Engineer: How does a small helical protein grip a patch of hydrophobic side chains and small serines with charged residues at its edges? The target is an aconitase X swivel domain-containing protein from Phyllobacteriaceae, and the binder has 71 residues.

Target: MTPSDVRTTGVDVLVPGQCCGKPMQIEPLSFWGGFDSSDGRVIDRFHPAHTISLTGHILFMAHARGSSSGASVLAEAIRLRTAPAAFCLLQRDAIIAIGAMVAQRLYALPCPVLVFRDADRWSDLATQNRLRIDATPDGVDIEA

Starting binder: MSKKERLERLERDLREILALFEEGGEFNDDVEEIAYFMLRAARRHIYSGPSFKEYLKDYRRFYKAMRRRRR

Structure prediction before any mutation:
């Protein structure tokens, strides 16, 4: 079985785009109040990733938390180039999807947003040293 | 691309995302409110230039007003 075979099943593309980066798995985070768009760091003092920079990482997070204001925080972070390079989610998440898509349309800066139906594959990809994502409306190619 | 064309493309793309959430049974008032707030913010950004950080204050007032009207 090749990577392309696995990729064609069980991954939905909410926001297309291309990126490369180191995967990082975190607990669900609220971008409103928990993330600082100016420096790309987690500022929620009670989150296990407090003070960690998410900038440029391919972020593995089951879903976002918090208010819809997180979409505008994410869009601002993409504009400032402090955001994660991509989102790999386990649930469809309107905050992340809408924020990333709006930033893509306004600024032409990619931030693909993917939803995995297979949690084991999601967990396995989160442990790799580097991933390359090429997501189109028709499907996604992920290489470790 | 003209400012009007940029907004029309953005609105179309937002409707496509909303359709994905509706199709998956995940559609609700909050998803629609996020989409239309972001469209309003993008319109003001395209025509007036303020950043999304500036819109956070406006979003909080807008969201509170919408919730009061629905109660």
């Amino acid at each position: 079985m090749t990577p392309s075979d696995v990729r064609t099943t069980g991954v939905d593309v909410l926001v297309p785009g291309q990126c490369c980066g180191k995967p990082m798995q975190i607990e669900p985070l609220s971008f409103w109040g928990g993330f600082d768009s100016s420096d790309g760091r987690v500022i929620d003092r009670f989150h296990p990733a407090h003070t960690i920079s998410l900038t440029g990482h391919i972020l593995f997070m089951a879903h976002a938390r918090g208010s819809s204001s997180g979409a505008s925080v994410l869009a601002e972070a993409i504009r400032l180039r402090t955001a994660p390079a991509a989102f790999c989610l386990l649930q469809r998440d309107a905050i992340i999807a809408i924020g990333a898509m709006v930033a893509q349309r306004l600024y032409a800066l990619p931030c693909p947003v993917l939803v995995f139906r297979d949690a084991d594959r999601w967990s396995d990809l989160a442990t790799q040293n580097r991933l390359r994502i090429d997501a189109t409306p028709d499907g996604v190619d992920i290489e470790a | 691309m003209s400012k009007k064309e940029r907004l029309e493309r953005l609105e179309r793309d937002l409707r496509e995302i909303l359709a994905l959430f509706e199709e998956g049974g995940e559609f609700n008032d909050d998803v629609e409110e996020i989409a239309y707030f972001m469209l309003r913010a993008a319109r003001r950004h395209i025509y007036s230039g303020p950043s999304f950080k500036e819109y956070l204050k406006d979003y909080r007032r807008f969201y509170k007003a919408m919730r009061r009207r629905r109660r």

Analyst: The site is mostly helical. The target's Ile98, Met101, Val102 and Leu106 offer nonpolar surface, flanked by Arg92 and Arg105, with Ser68, Ala71 and Ser72 alongside. Nothing here is measured: the structures and the effects on binding are all computed. Each trial edits the template, meaning the best binder so far.

Engineer: Quick sanity check on p.Met38Asn: gain, loss, or wash?

Analyst: A predicted loss. Met38, in the binder's second helix, lies against the target's Ala71, Ser72, Ile98 and Val102. Asn reaches only Ile98 and Val102, and hydrogen bonds elsewhere to the target's Leu106 and Arg92 disappear. A short, polar amide probably fills this largely nonpolar pocket poorly.

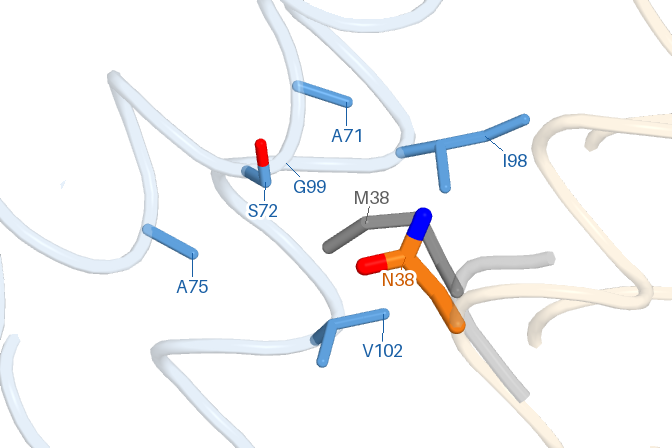
p.Met38Asn near target Ala71, Ser72, Ile98 and Val102, with the old side chain gray, the new one orange and target residues blue. Throughout, dashed lines are the polar contacts of just the one model drawn; the text follows the consensus of the predictions, so the two can differ.

Engineer: Is p.Leu10Asp/p.Asp13Gln/p.Arg60Gln worse at binding than the template?

Analyst: Yes, it is predicted to be far worse, with no reliable placement on the target. In the template, Leu10 touches the target's Met101, Val102 and Arg105, Asp13 forms a salt bridge with that arginine, and Arg60 rests on target Trp32. Burying a carboxylate at position 10 could be costly, but the edits can't be separated.

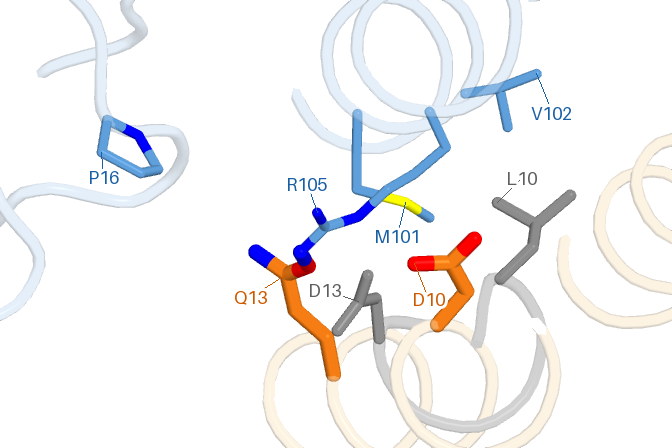
p.Leu10Asp and p.Asp13Gln with target Met101, Val102 and Arg105.

Engineer: What happens to binding with p.Asp13Val/p.Leu14Tyr/p.Ala42Leu?

Analyst: It is predicted to get much weaker, again without a trustworthy pose. Val cannot make Asp13's salt bridge. The binder's Leu14, against target Ile98 and Met101, and Ala42, against target Leu106, both become bulkier, so crowding is plausible.

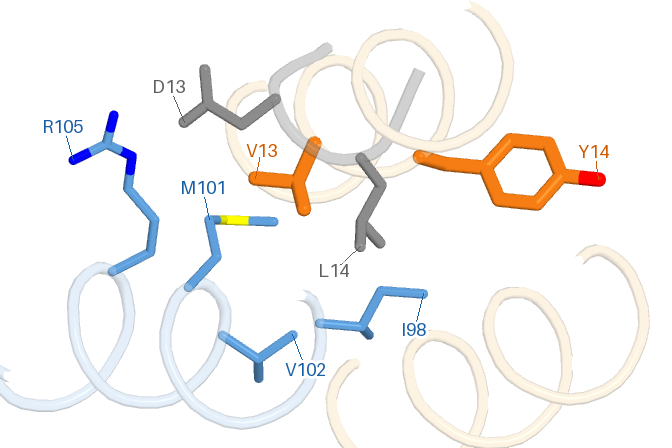
p.Asp13Val and p.Leu14Tyr laid onto the earlier design's pose, beside target Ile98, Met101 and Arg105.

Engineer: Would I regret ordering p.Glu26Asp/p.Met38Phe/p.Phe52Leu?

Analyst: Probably; predicted binding falls sharply, and no dependable complex emerges. Loop residue Glu26 had touched target Arg92, and Phe52, in the third helix, had covered target Ser72, Ala75, Leu106 and Tyr107. A rigid ring may not fit Met38's pocket, though the other edits could also contribute.

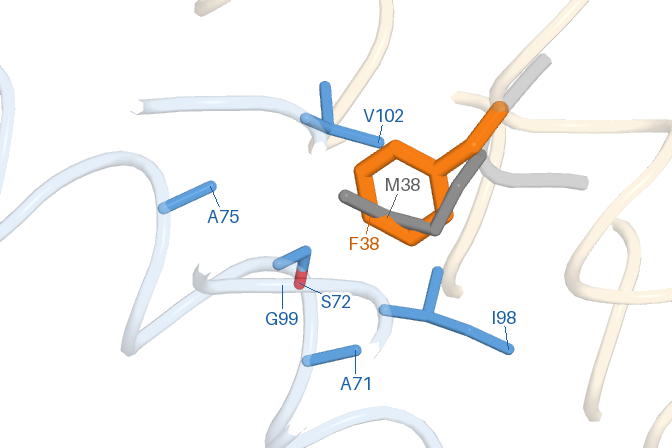
p.Met38Phe among target Ala71, Ser72, Ile98 and Val102.

Engineer: Gain, loss, or wash for p.Leu20Phe?

Analyst: A computed loss. Leu20, in the first helix, makes a backbone hydrogen bond to target Arg92. Phe instead leans on the target's Arg92 and Leu14, while the binder's own Leu14 loses target Met101. The ring may nudge the helix out of position.

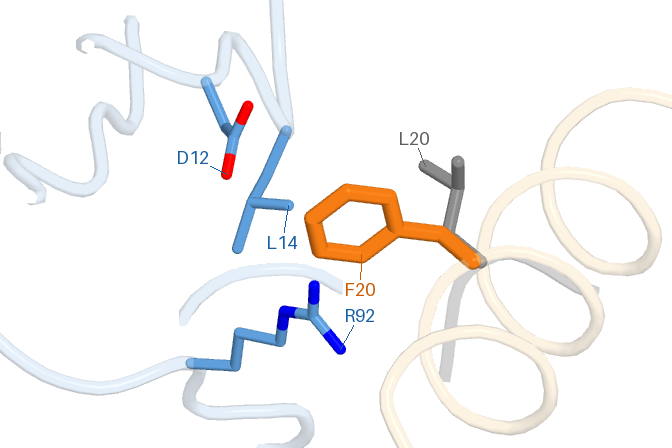
p.Leu20Phe beside target Leu14 and Arg92.

Engineer: Does p.Leu10Ile/p.Asp30Glu/p.Ala41Leu bind worse than the template?

Analyst: No, it is predicted to bind better, and it becomes the template. Ile10 stays hydrophobic and on target Arg105, trading target Met101 and Val102 for Leu106. Glu30 and Leu41 graze target Ser68 and Ser72, respectively, where their shorter predecessors had no lasting contact. Glu26 also gains a salt bridge to target Arg92, while Phe52 leaves target Leu106. The credit belongs to the set.

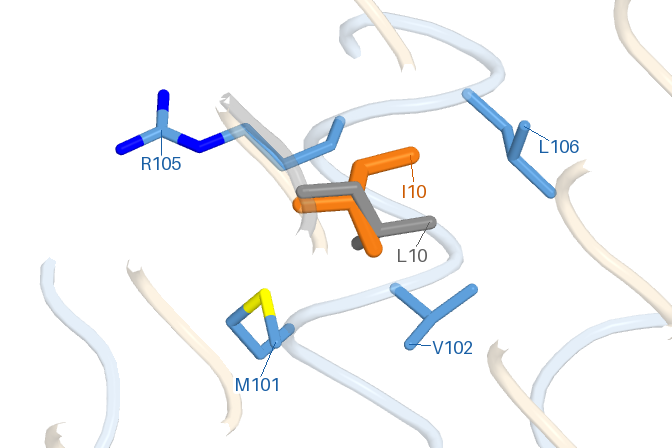
p.Leu10Ile with target Met101, Val102, Arg105 and Leu106.

Engineer: What does p.Ile17Leu do to binding?

Analyst: It improves in the prediction, so Leu17 is carried forward. Ile17, in the first helix, touched target Met101. Leu reaches the target's Leu14, Ala97 and Ile98 instead, and the binder's Phe21 picks up Ala97 too. Moving the branch one carbon outward seems to suit this nonpolar surface, and leucine is also more comfortable in a helix.

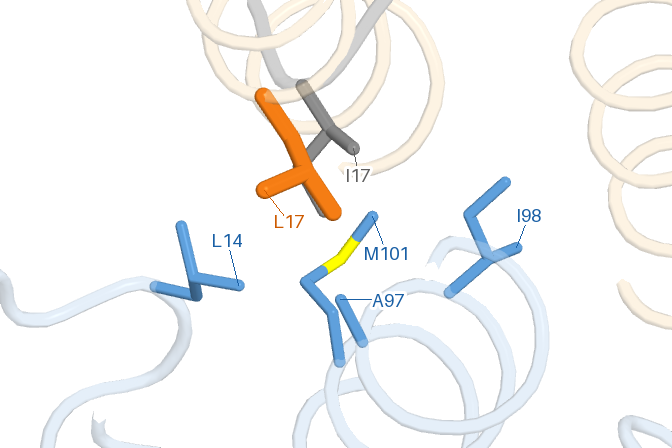
p.Ile17Leu with target Leu14, Ala97, Ile98 and Met101.

Engineer: Is p.Phe52Asp something I'd regret ordering?

Analyst: Not really; predicted binding is about the same, and the template stays. In this template, Phe52 rests only on target Glu76. Asp forms a salt bridge with target Arg79 but sits near Glu76's like charge, so attraction and repulsion may cancel.

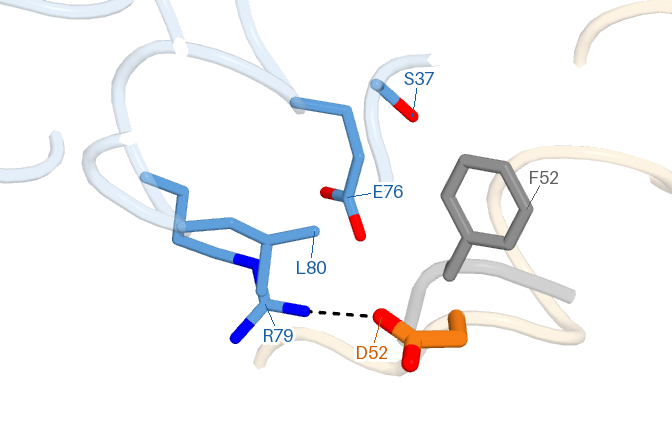
p.Phe52Asp near target Glu76 and Arg79.

Engineer: Quick check on p.Met38Tyr: gain, loss, or wash?

Analyst: A large predicted loss. Tyr keeps target Ala71, Ser72 and Ile98 and hydrogen-bonds to Ser72's backbone, but misses Val102. The binder's Ile34 also comes off target Ala94 and Ile95. The ring probably props the second helix away, which new contacts at Leu20 don't offset.

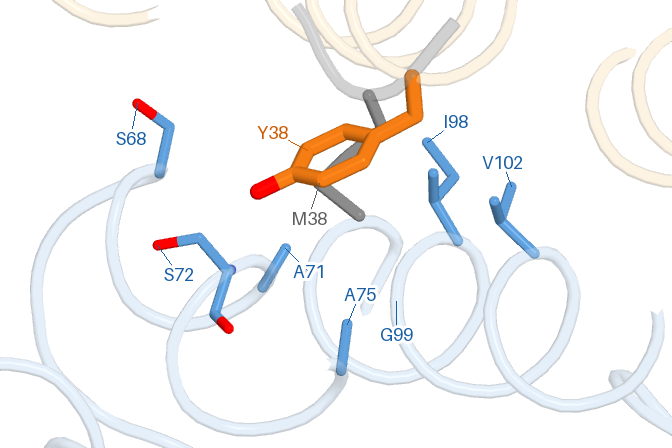
p.Met38Tyr among target Ala71, Ser72, Ile98 and Val102.

Engineer: Is p.Leu17Phe/p.Leu18Ile/p.Arg60Ala a weaker binder than the template?

Analyst: Yes, it is modelled as weaker. Phe17 retains target Leu14 and Ile98 but swaps Ala97 for Met101, and Phe21 loses Ala97 as well. Positions 18 and 60 give up faint contacts with target Ile98 and Trp32, respectively. A poorer fit around Ala97 is one possible cause.

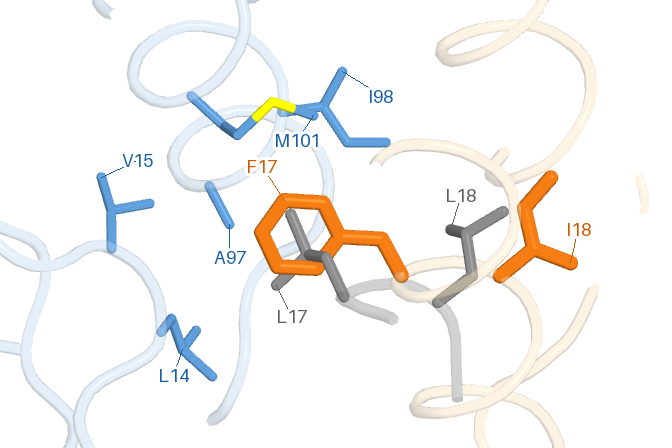
p.Leu17Phe and p.Leu18Ile with target Leu14, Ala97, Ile98 and Met101.

Engineer: What happens if we go with p.Phe21Tyr?

Analyst: Predicted binding gets weaker. Phe21 lies across the target's Arg92, Asp93, Ala94 and Ala97. Tyr hydrogen-bonds to the backbone of Asp93 and Ala94 but no longer packs against Asp93 or Ala97, and the binder's Leu17 and Ile34 shed contacts. Making room for the hydroxyl seems to cost more than its bonds return.

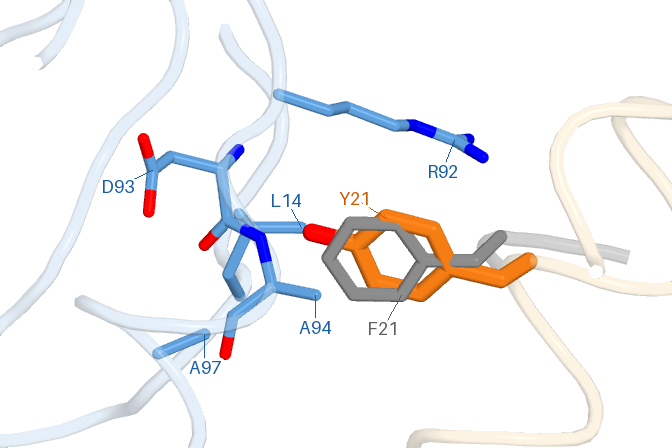
p.Phe21Tyr beside target Arg92, Asp93, Ala94 and Ala97.

Engineer: Would I regret ordering p.Leu14Val/p.Phe21Leu/p.His45Asn?

Analyst: Probably; binding is expected to worsen. Val14 gives up target Ile98 and Met101 and only brushes Val102. Leu21 keeps just target Ala94, and Glu26 loses its salt bridge. Asn45 stays on target Leu106, like His, and adds a hydrogen bond to target Tyr107. Shrinking two hydrophobic side chains likely leaves gaps, though neither is tested alone.

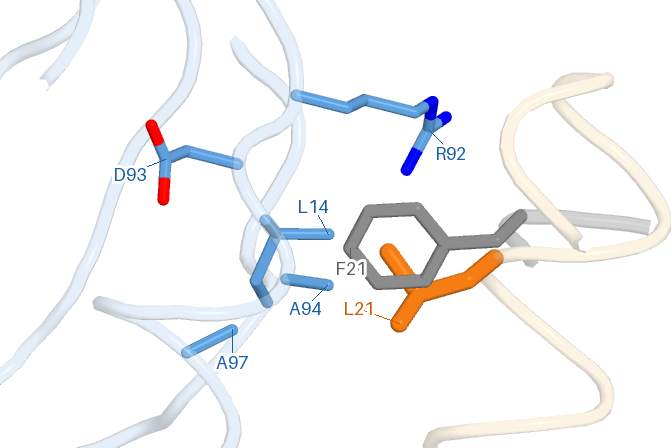
p.Phe21Leu with target Arg92, Asp93, Ala94 and Ala97.

Engineer: And p.Ala42Gly/p.Pro50Glu/p.Tyr63Thr: gain, loss, or wash?

Analyst: A loss, as computed. Without Ala42's methyl, Gly hardly reaches target Leu106, which gains the binder's Leu41 but loses Ile10. Glu50 drops the loop proline's contact with target Arg79, and position 63 has no persistent contact either way. Glycine may also loosen the helix, but no single edit can be blamed.

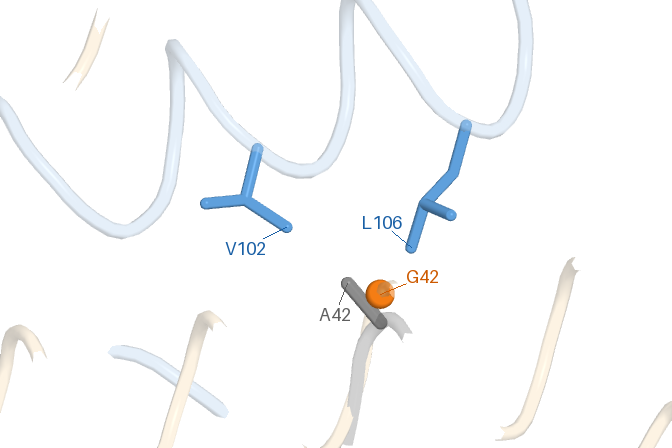
p.Ala42Gly near target Val102 and Leu106.

Engineer: Is p.Met38Ile/p.Phe52Tyr/p.Tyr59Asp worse than the template?

Analyst: Yes, its predicted binding is worse. Ile38 keeps target Ala71, Ile98 and Val102 but not Ser72. In the third helix, position 52 lets go of target Glu76, and position 59 of target Ser69. Ile may lack methionine's reach, although all these edits remove contact.

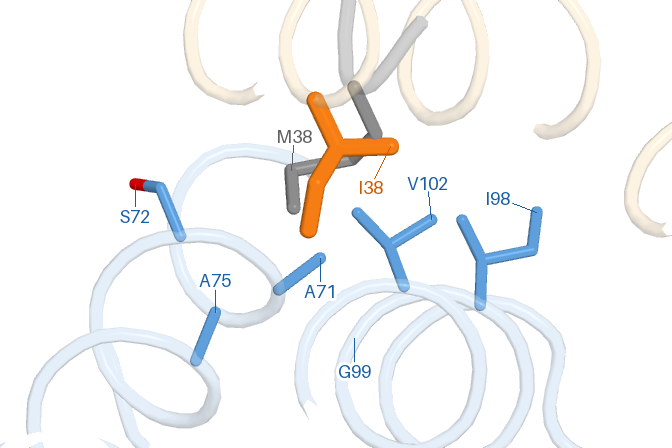
p.Met38Ile among target Ala71, Ser72, Ile98 and Val102.

Engineer: What happens to binding with p.Asp13Pro?

Analyst: Nothing really; the prediction is roughly unchanged, and Asp13 stays. Pro keeps target Met101 and replaces the salt bridge to target Arg105 with packing, while Arg9 and Phe21 each give up some contact. The bridge therefore looks dispensable. The contacts don't explain why a mid-helix proline is tolerated.

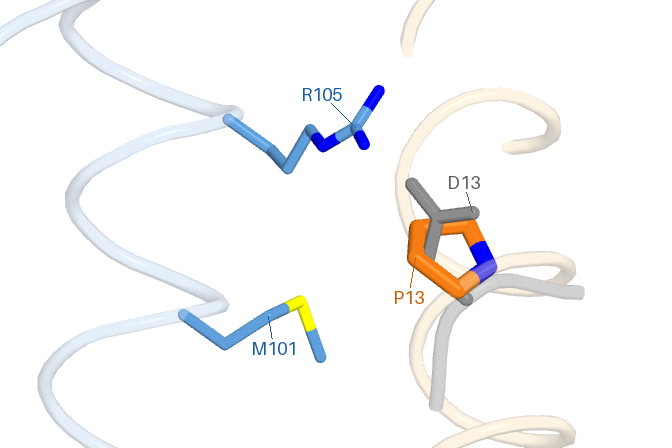
p.Asp13Pro beside target Met101 and Arg105.

Engineer: Is p.Met38Lys an order I'd regret?

Analyst: Probably; modelled binding gets much worse. Lys is long and flexible like Met, touches target Ala71 and Ile98, and hydrogen-bonds to Ser72. But it loses Val102, and Ile34 loses target Ala94. Burying a charge with no acidic partner is the likely penalty.

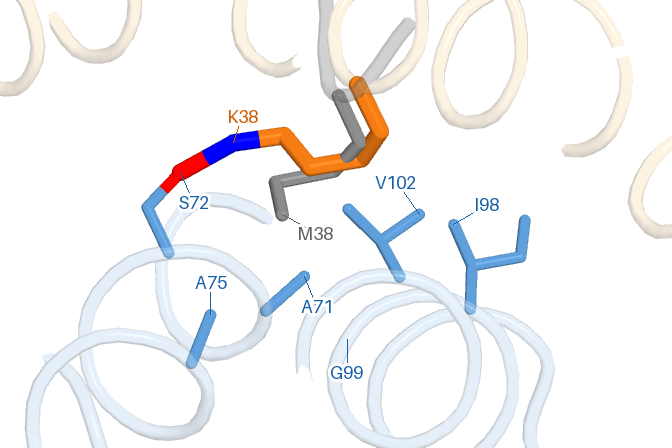
p.Met38Lys among target Ala71, Ser72, Ile98 and Val102.

Engineer: Sanity check on p.Phe21Met: gain, loss, or wash?

Analyst: A predicted loss. Met holds target Arg92 and Ala94 and reaches target Leu14, but misses Asp93 and Ala97. Glu26's salt bridge to Arg92 also goes. Together with Tyr and Leu, this suggests that the spot prefers a flat, wholly nonpolar ring.

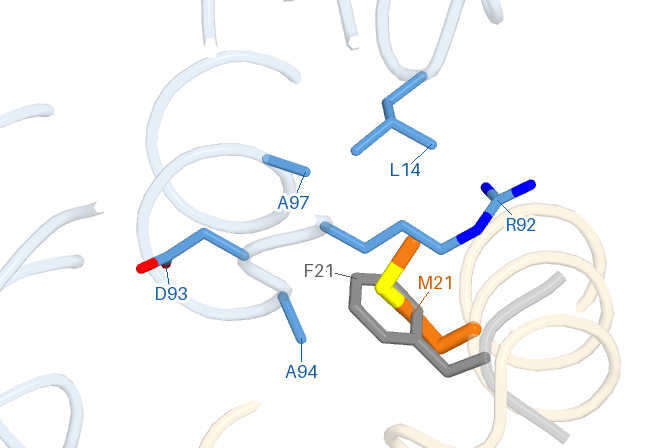
p.Phe21Met with target Leu14, Arg92, Asp93, Ala94 and Ala97.

Engineer: Does p.Glu23Ala/p.Ile34Ala/p.Phe37Gln bind worse than the template?

Analyst: No, it is predicted to bind better and becomes the template. Ala34 keeps target Ser68 but gives up Ala94, Ile95 and Ile98. Gln37 leaves target Ser72, and position 23 has no stable contact before or after. Leu20 now packs against and hydrogen-bonds to target Arg92, while Phe21 trades target Ala97 for target Leu14, which Leu17 releases. Less bulk may let the helices settle, but the contacts don't clearly explain the gain.

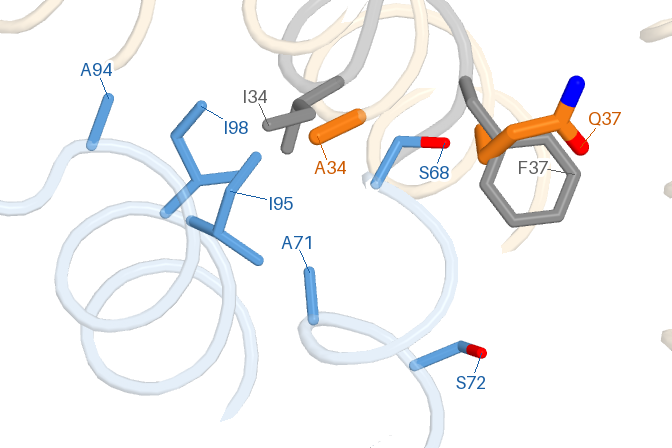
p.Ile34Ala and p.Phe37Gln with target Ser68, Ser72, Ala94, Ile95 and Ile98.

Engineer: What happens with p.Ile10Thr/p.Leu20Ala/p.Met38Leu?

Analyst: Binding weakens in the prediction. Thr10 keeps target Arg105 but loses Leu106, and Ala20 only skims target Arg92. Leu38 retains the pocket contacts except target Ala75, which Met reaches in this template. Gln37 gains a hydrogen bond to target Ser72, but the loss of nonpolar coverage plausibly matters more.

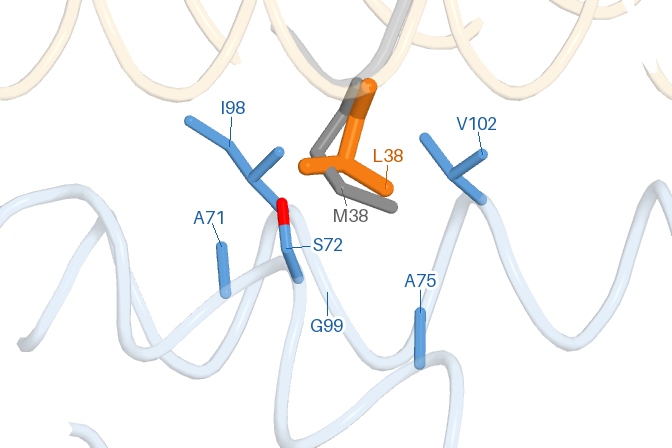
p.Met38Leu among target Ala71, Ser72, Ala75, Ile98 and Val102.

Engineer: Which design comes out best overall?

Analyst: The one carrying p.Leu10Ile/p.Ile17Leu/p.Glu23Ala/p.Asp30Glu/p.Ile34Ala/p.Phe37Gln/p.Ala41Leu. It is predicted to bind far better than the start, with a confidently modelled interface.

Final binder: MSKKERLERIERDLRELLALFEAGGEFNDEVEEAAYQMLRLARRHIYSGPSFKEYLKDYRRFYKAMRRRRR

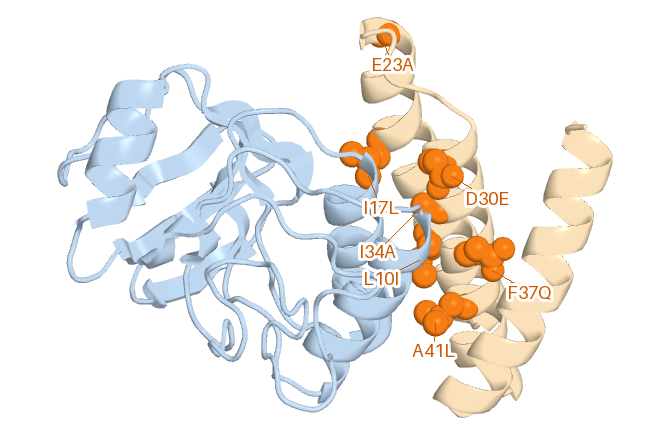
The final complex, with the target pale blue, the binder pale orange and side chains that differ from the start as orange spheres.

Engineer: So what does this target want from a binder?

Analyst: The predictions favor well-fitted nonpolar side chains on the first two helices. The clearest preferences are flexible, uncharged Met38 between the target's Ala71, Ser72, Ile98 and Val102; Phe21 over target Arg92 to Ala94; and Leu17 against target Ala97 and Ile98. They also favor Leu20 over Phe beside target Arg92.

Evidence from combined edits supports hydrophobic Ile10 and Leu14 along the target helix running from Ile98 to Leu106, small Ala42 against Leu106, and reduced bulk at binder positions 34 and 37. At the edges, Glu26 pairs with target Arg92 and Asp13 with target Arg105, though positions 13 and 52 each tolerate a drastic swap.

The predictions argue against polar, charged or aromatic residues at position 38, against a hydroxyl or the loss of the ring at 21, and against trading a close nonpolar fit for a new hydrogen bond.